# Designing a minibinder against a DUF1491 family protein

How does a small protein grip a surface where oily side chains, charged groups and exposed backbone lie side by side? Covering nonpolar atoms is generally favorable, but polar atoms that give up their water need new partners. This site on a DUF1491 family protein from Alphaproteobacteria poses both problems to a 72-residue binder that meets it with two helices.

The target sequence is: MRMPRLTSRFFVSALVRQVFTAGSFAATTRKGAEEAGVVFVLVDRMDGTVDLYGPAPQAFMDTAADDRAFELLISQGAREDAQARLESEKRMDPDFWVVEIESKGGTDLLQVVDTGA

The starting binder is: MDKKKEKKREEQRRYFRILASIREQLEEALEELEEAIDNGDKEEAKEILEIMIFAMERFIRYLREFKDILKR

Backbone model:
């Protein structure tokens, strides 16, 4: 197989489809740079809280993987806090993607690394 | 204040993006459905139809929510 690493556009589309196949809902709520825009995932836990995931630090990423690794930035917090964090990211890099997932109890579809926080 | 207007516009844009995201998934699913039919893969076609039905139900829900937000 000679396929290169997935672009951000294809990754987010594939993630949304994967969530649908698992019986839950997702949508891309912000479009970023198509090839390499960073991806944030906001999970609505359907209990009044959200989880926010961002890209894992470079040191934790598998250089040969087709998948992207994530770091949990906010655990079971307020949606407003997640939005404030994303607004902060926008000032540094406005070309990121956001995928929102609706999933009771959170999601297990992401490759999440433990950064020791 | 202008910031309150901008927050409302951002909320409206989020709803638009949700609808557009579902549309993109439905377009992809239609292409896959056609291939499944051409291959005679009835189980694959059924799975795709179930995904599309679920997506359409959420599309309708978000249409109603967006309409309600525009009334505010």

At the outset, the binder's first helix lies across the target strand containing Phe25, Ala27, Thr28 and Thr29, and reaches a target helix bearing Ser13 and Arg17. Its second helix faces target Phe20, Phe25 and Glu102.

The structures and the effects of all replacements are inferred from computer predictions, not measured. Each round modifies the running best, initially the starting binder, and only an improvement is carried forward.

## Round 1: E10K

Replacing binder Glu10 with lysine leaves predicted binding about the same. This first-helix glutamate has no steady partner, and lysine only grazes target Glu87, so the charge reversal seems to fall outside the main interface.

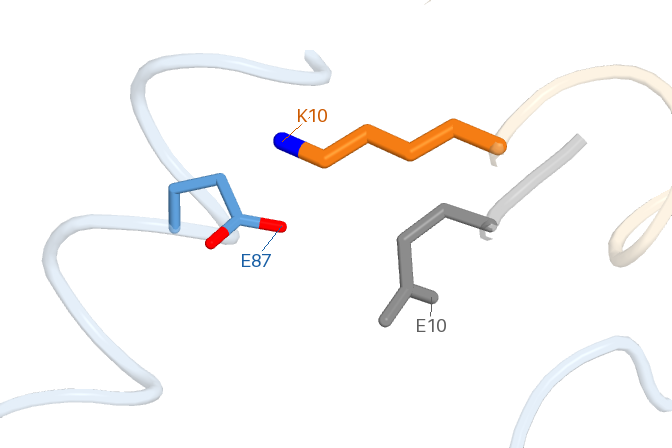
E10K near target Glu87, with the old side chain in gray, the new one in orange and the target in blue. Throughout, dashed lines are the polar contacts of just the one model drawn; the description keeps to bonds found in a majority of the models.

## Round 2: I22L and F54M

Together, I22L and F54M are predicted to weaken binding greatly. Binder Leu22 rests on target Phe25, as isoleucine does. On the second helix, however, Met54 trades the ring's contacts with target Ser24 and Phe25 for Phe20 and Gly23. Altered packing around target Phe25 is a plausible cause, though either replacement could contribute.

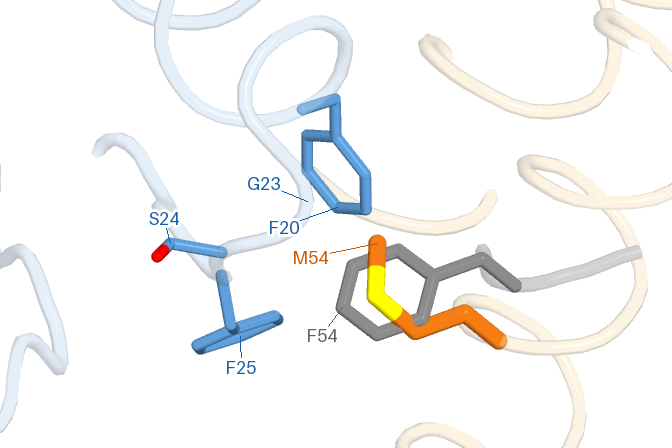
F54M beside target Phe20, Gly23, Ser24 and Phe25.

## Round 3: R17I and R58K

The R17I and R58K variant scores below the running best. Binder Ile17 still touches target Thr29, and binder Lys58 keeps both the contact with target Phe25 and the salt bridge to Glu102. Those preserved contacts explain little, but binder Ile18 loses its hold on target Phe25 and Ala27, suggesting an indirect cost.

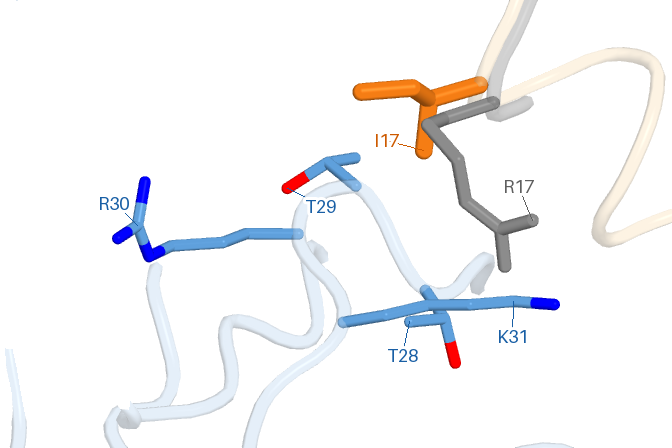
R17I alongside target Thr28, Thr29, Arg30 and Lys31.

## Round 4: E28Q

E28Q makes no appreciable difference to the prediction. Binder Glu28, on the first helix, hydrogen-bonds to target Ser13, whereas the neutral glutamine only brushes target Ser13 and Arg17. That bond appears dispensable, perhaps because water can substitute for it.

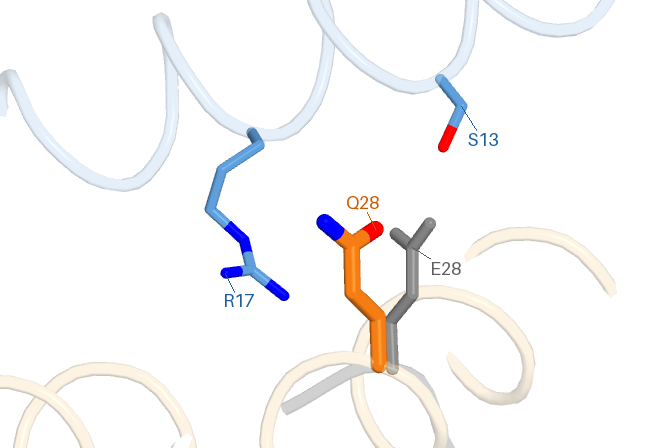
E28Q with target Ser13 and Arg17.

## Round 5: A55E

With A55E, the design comes out far behind in the prediction. Binder Ala55 sets its methyl group against target Phe20, while the glutamate variant cannot be placed reliably on the target. A larger, charged side chain probably fits poorly against that nonpolar ring.

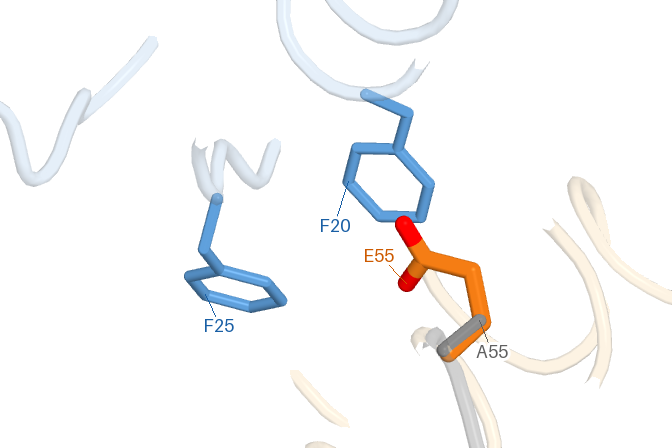
A55E laid onto the earlier design's pose, near target Phe20 and Phe25.

## Round 6: R14N and F54H

Combining R14N with F54H sharply weakens predicted binding. Binder Arg14 lies against target Thr29 and forms a salt bridge with Glu100, but asparagine merely skims the threonine. Binder His54 touches target Phe20 and hydrogen-bonds to the Ser24 backbone, giving up the contact with Phe25. With both helices altered, the cost cannot be divided between them.

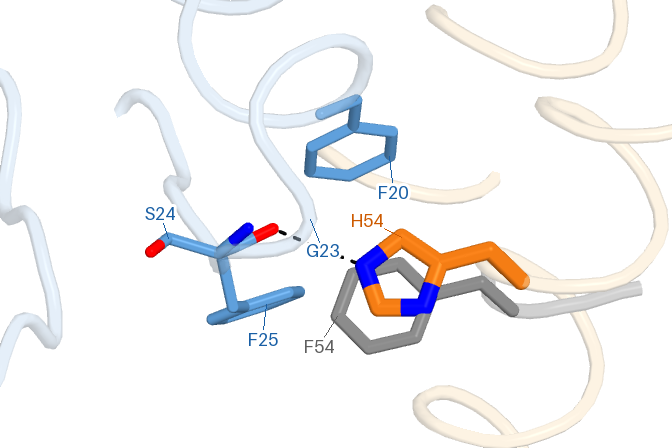
F54H among target Phe20, Gly23, Ser24 and Phe25.

## Round 7: I22W

The I22W replacement scores far below the running best. Binder Ile22 reaches from the first helix to target Phe25, yet tryptophan finds no lasting contact, and binder Phe54 also loses that target ring. The bulky indole may be too large for the space, disturbing the packing nearby.

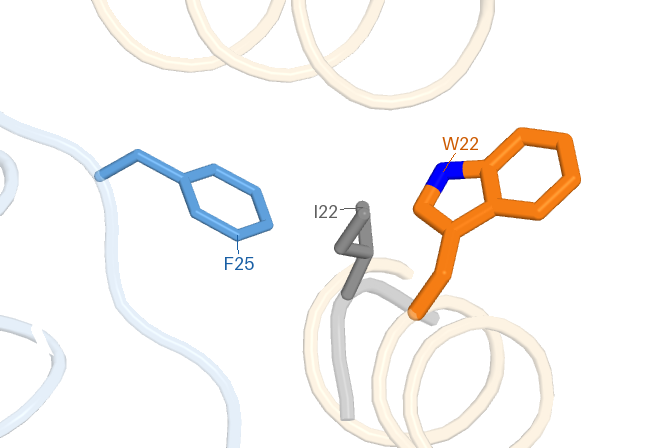
I22W next to target Phe25.

## Round 8: S21H and A29V

Predicted binding falls steeply with S21H and A29V, both on the first helix. Binder Ser21 nestles against target Ala27 and Thr28 and hydrogen-bonds to the latter's backbone, while binder Ala29 hardly reaches target Arg17. The variant has no dependable bound arrangement, so its contacts cannot reveal which replacement matters.

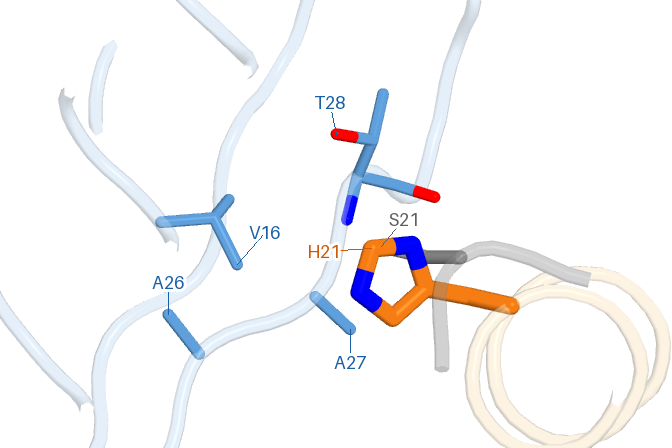
S21H, from the paired replacement, near target Val16, Ala26, Ala27 and Thr28.

## Round 9: F54A

F54A on its own is predicted to weaken binding substantially. Cutting binder Phe54 back to a methyl group removes its packing against target Ser24 and Phe25, with no steady contact in exchange. The ring evidently supplies nonpolar coverage that alanine cannot.

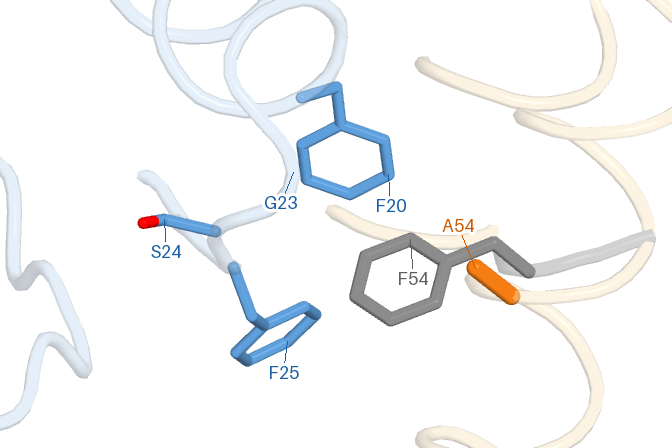
F54A facing target Phe20, Gly23, Ser24 and Phe25.

## Round 10: S21H

Taken alone, S21H comes out far behind in the prediction. Binder Ser21's close fit to target Ala27 and Thr28 again gives way to an uncertain placement. Histidine is therefore enough to cause a large loss without A29V, probably because its ring lacks room where helix meets strand.

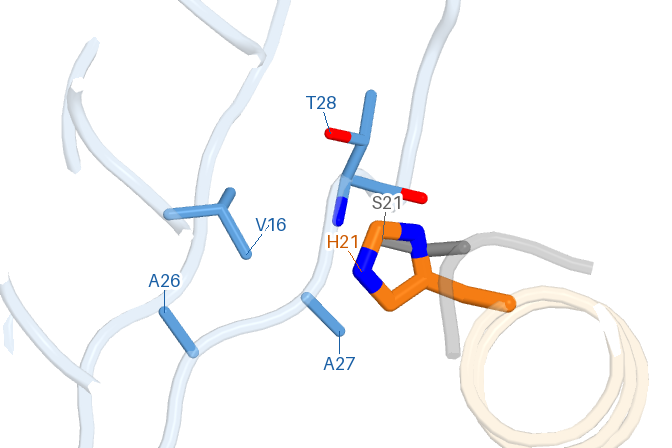
S21H alone, with target Val16, Ala26, Ala27 and Thr28.

## Round 11: R14N

The single replacement R14N greatly weakens modelled binding. Short, neutral binder Asn14 makes only glancing contact with target Thr29 and Glu100, and binder Ile18, Ile51 and Phe54 each lose packing too. Arginine's reach and salt bridge likely steady the interface, despite the like charge of nearby target Arg79.

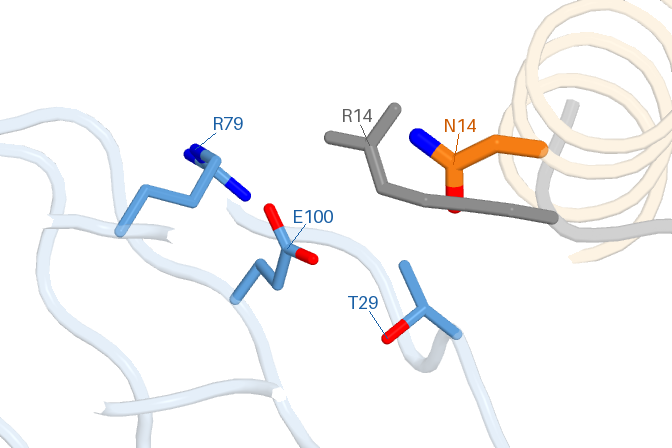
R14N with target Thr29, Arg79 and Glu100.

## Round 12: K5E and E28Q

Pairing K5E with E28Q scores about level with the running best. Binder position 5, early in the first helix, has no steady target contact with either charge. This time binder Gln28 keeps the hydrogen bond to target Ser13, so the outcome is similar with that bond or, as in round 4, without it.

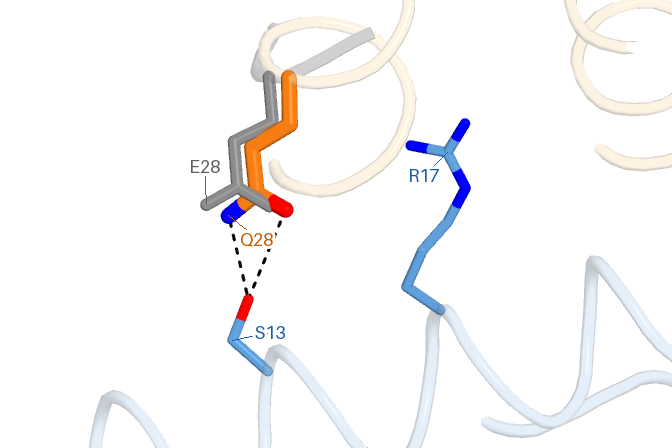
E28Q, from the paired replacement, beside target Ser13 and Arg17.

## Round 13: S21Q

The S21Q variant is predicted to bind much more weakly. Binder Gln21 retains the hydrogen bond to the target Thr28 backbone, but its packing shifts from Ala27 and Thr28 to Val16 and Ala27. Meanwhile, binder Ile18 loses target Ala27, and binder Gln25 loses target Val16. As with histidine, size seems to be the problem.

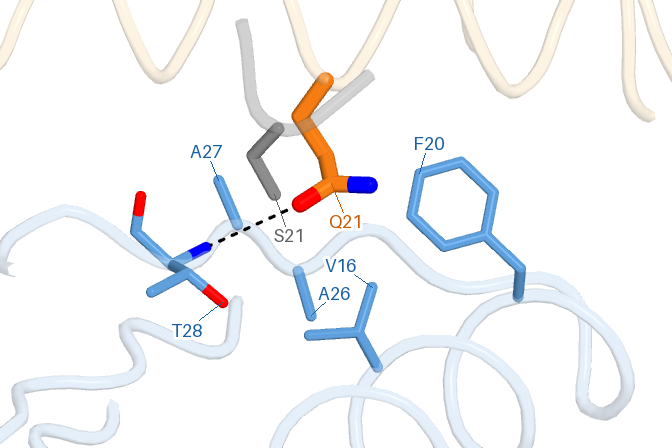
S21Q amid target Val16, Phe20, Ala26, Ala27 and Thr28.

## Round 14: E24W and F54L

E24W with F54L lands far below the running best. Binder Glu24 only grazes target Lys31, and tryptophan finds no stable partner there. Binder Leu54 settles on target Phe20 instead of Ser24 and Phe25. Every replacement of binder Phe54 has lost target Phe25, a suggestive pattern, although E24W may share the blame here.

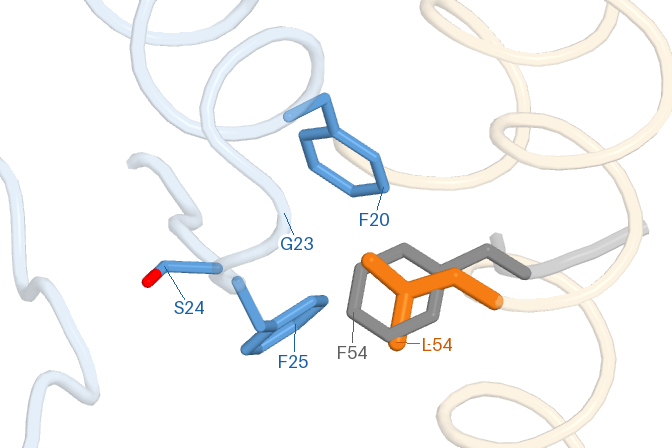
F54L near target Phe20, Gly23, Ser24 and Phe25.

## Round 15: I51D

I51D is predicted to weaken binding. Binder Ile51, on the second helix, leans on target Phe20, whereas aspartate makes no steady contact. A short carboxylate presumably prefers water to the face of an aromatic ring.

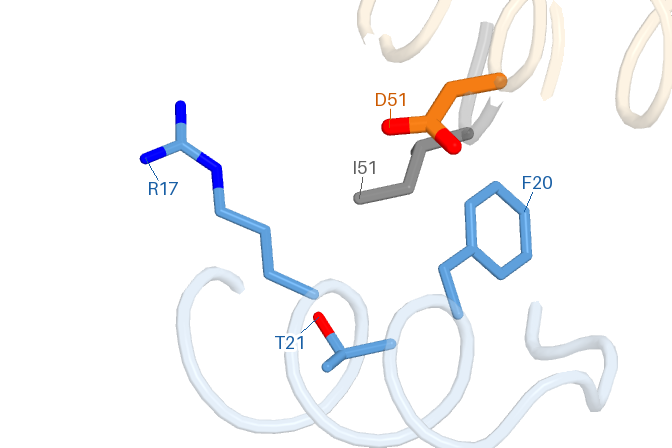
I51D with target Arg17, Phe20 and Thr21.

## Round 16: Q25P

Q25P comes out behind in the prediction. Binder Gln25 hydrogen-bonds to target Ser13 and Arg17 and touches Val16, while proline lies against target Arg17 and Phe20. Binder Ser21 and Ile22 also lose packing. Proline lacks the backbone hydrogen that a helix needs, so distortion of the first helix may be responsible.

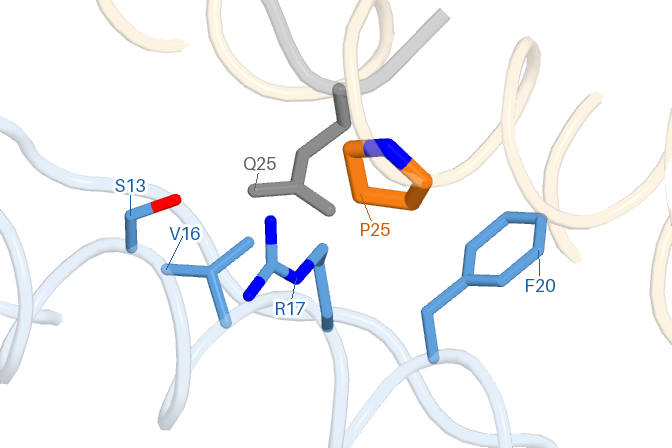
Q25P beside target Ser13, Val16, Arg17 and Phe20.

## Round 17: Y62H

Y62H is predicted to strengthen binding and is carried into the running best. On the second helix, binder His62 keeps tyrosine's contact with target Phe25 but drops its hydrogen bond to Glu102. Binder Phe54 gains target Gly23, while binder Arg58 loses its salt bridge. The smaller ring may fit more easily, but these contacts do not clearly explain the gain.

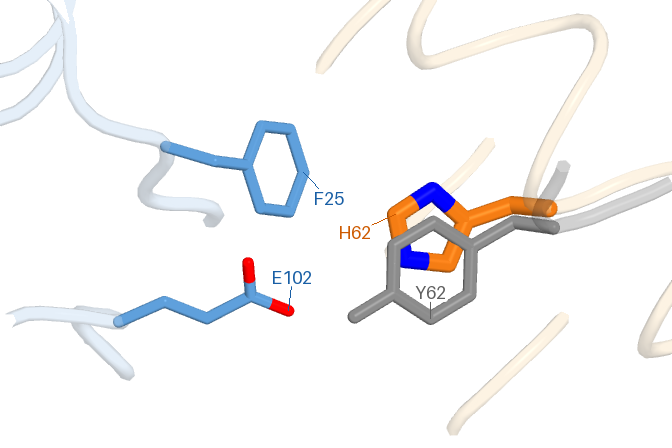
Y62H with target Phe25 and Glu102.

## Round 18: R17M and A29L

Adding R17M and A29L scores above the Y62H design, and both are kept. Binder Met17 gives up arginine's hydrogen bond to the target Thr29 backbone but lies along Thr29 and Lys31. Binder Leu29 presses on target Arg17, which alanine scarcely reaches, and binder Glu28 gains a salt bridge to that arginine.

Lysine and arginine have hydrocarbon stems that can suit nonpolar neighbors. That may explain the gain, though neither replacement is tested alone.

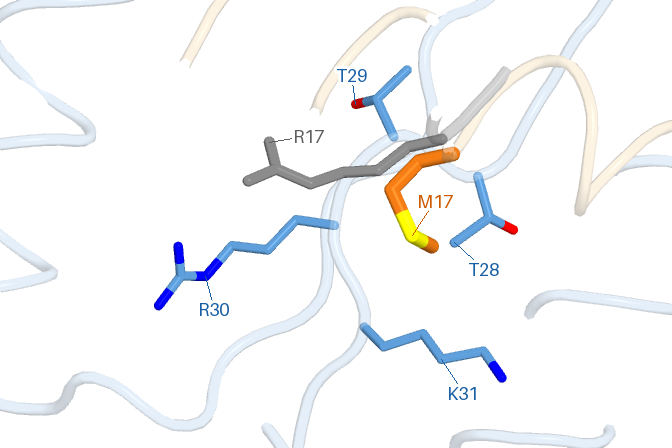
R17M alongside target Thr28, Thr29, Arg30 and Lys31.

## Round 19: Q25V

With Q25V, the design is predicted to bind more tightly and becomes the running best. Binder Gln25's hydrogen bonds to target Ser13 and Arg17 disappear, and valine retains just the packing against target Phe20. A compact nonpolar group may be cheaper to bury than an amide. Since proline also touches that ring and sheds those bonds, its poorer result more likely reflects its backbone.

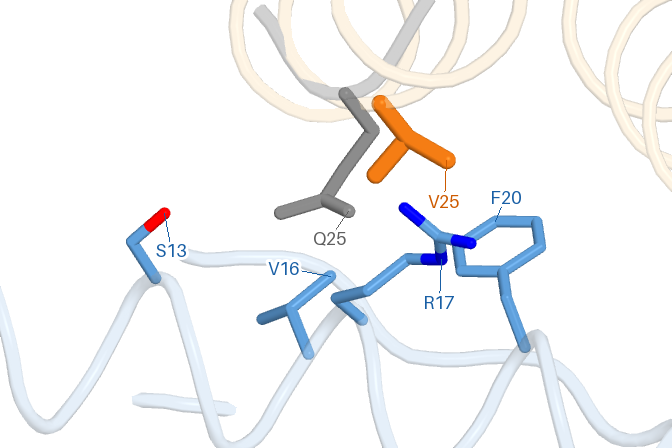
Q25V beside target Ser13, Val16, Arg17 and Phe20.

## The final design

The overall best combines R17M, Q25V, A29L and Y62H. It scores far above the starting binder and has a confidently predicted interface.

Its sequence is: MDKKKEKKREEQRRYFMILASIREVLEELLEELEEAIDNGDKEEAKEILEIMIFAMERFIRHLREFKDILKR

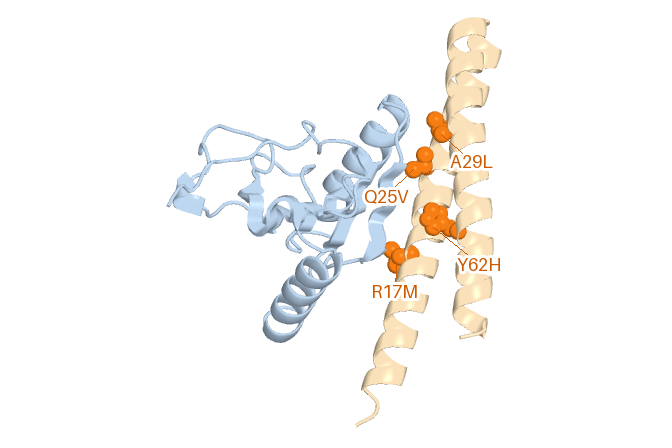
The whole final complex, with the target in pale blue, the binder in pale orange and the side chains that differ from the start as orange spheres.

## What this target wants from a binder

The predictions favor well-fitted nonpolar cover for target Phe20 and Phe25. Binder Val25, Ile51 and Ala55 meet the first ring, binder Ile22, Arg58 and His62 meet the second, and binder Phe54 spans both in the final design.

Along the target strand, they favor a small serine at binder position 21 bonding to the Thr28 backbone, with binder Ile18 packed nearby and a long, positive Arg14 reaching target Glu100. Binder Met17 and Leu29 are favored as a pair. The final model also has salt bridges from binder Glu28 and Glu32 to target Arg17, and once more from binder Arg58 to target Glu102, although charge changes at binder positions 5, 10 and 28 matter little in the starting design.

The predictions argue against enlarging binder Ser21, putting tryptophan at 22 or proline at 25, exchanging Arg14 for a short neutral residue, removing the Phe54 ring, or placing acids at 51 and 55. Overall, they appear to reward a close fit more consistently than additional hydrogen bonds.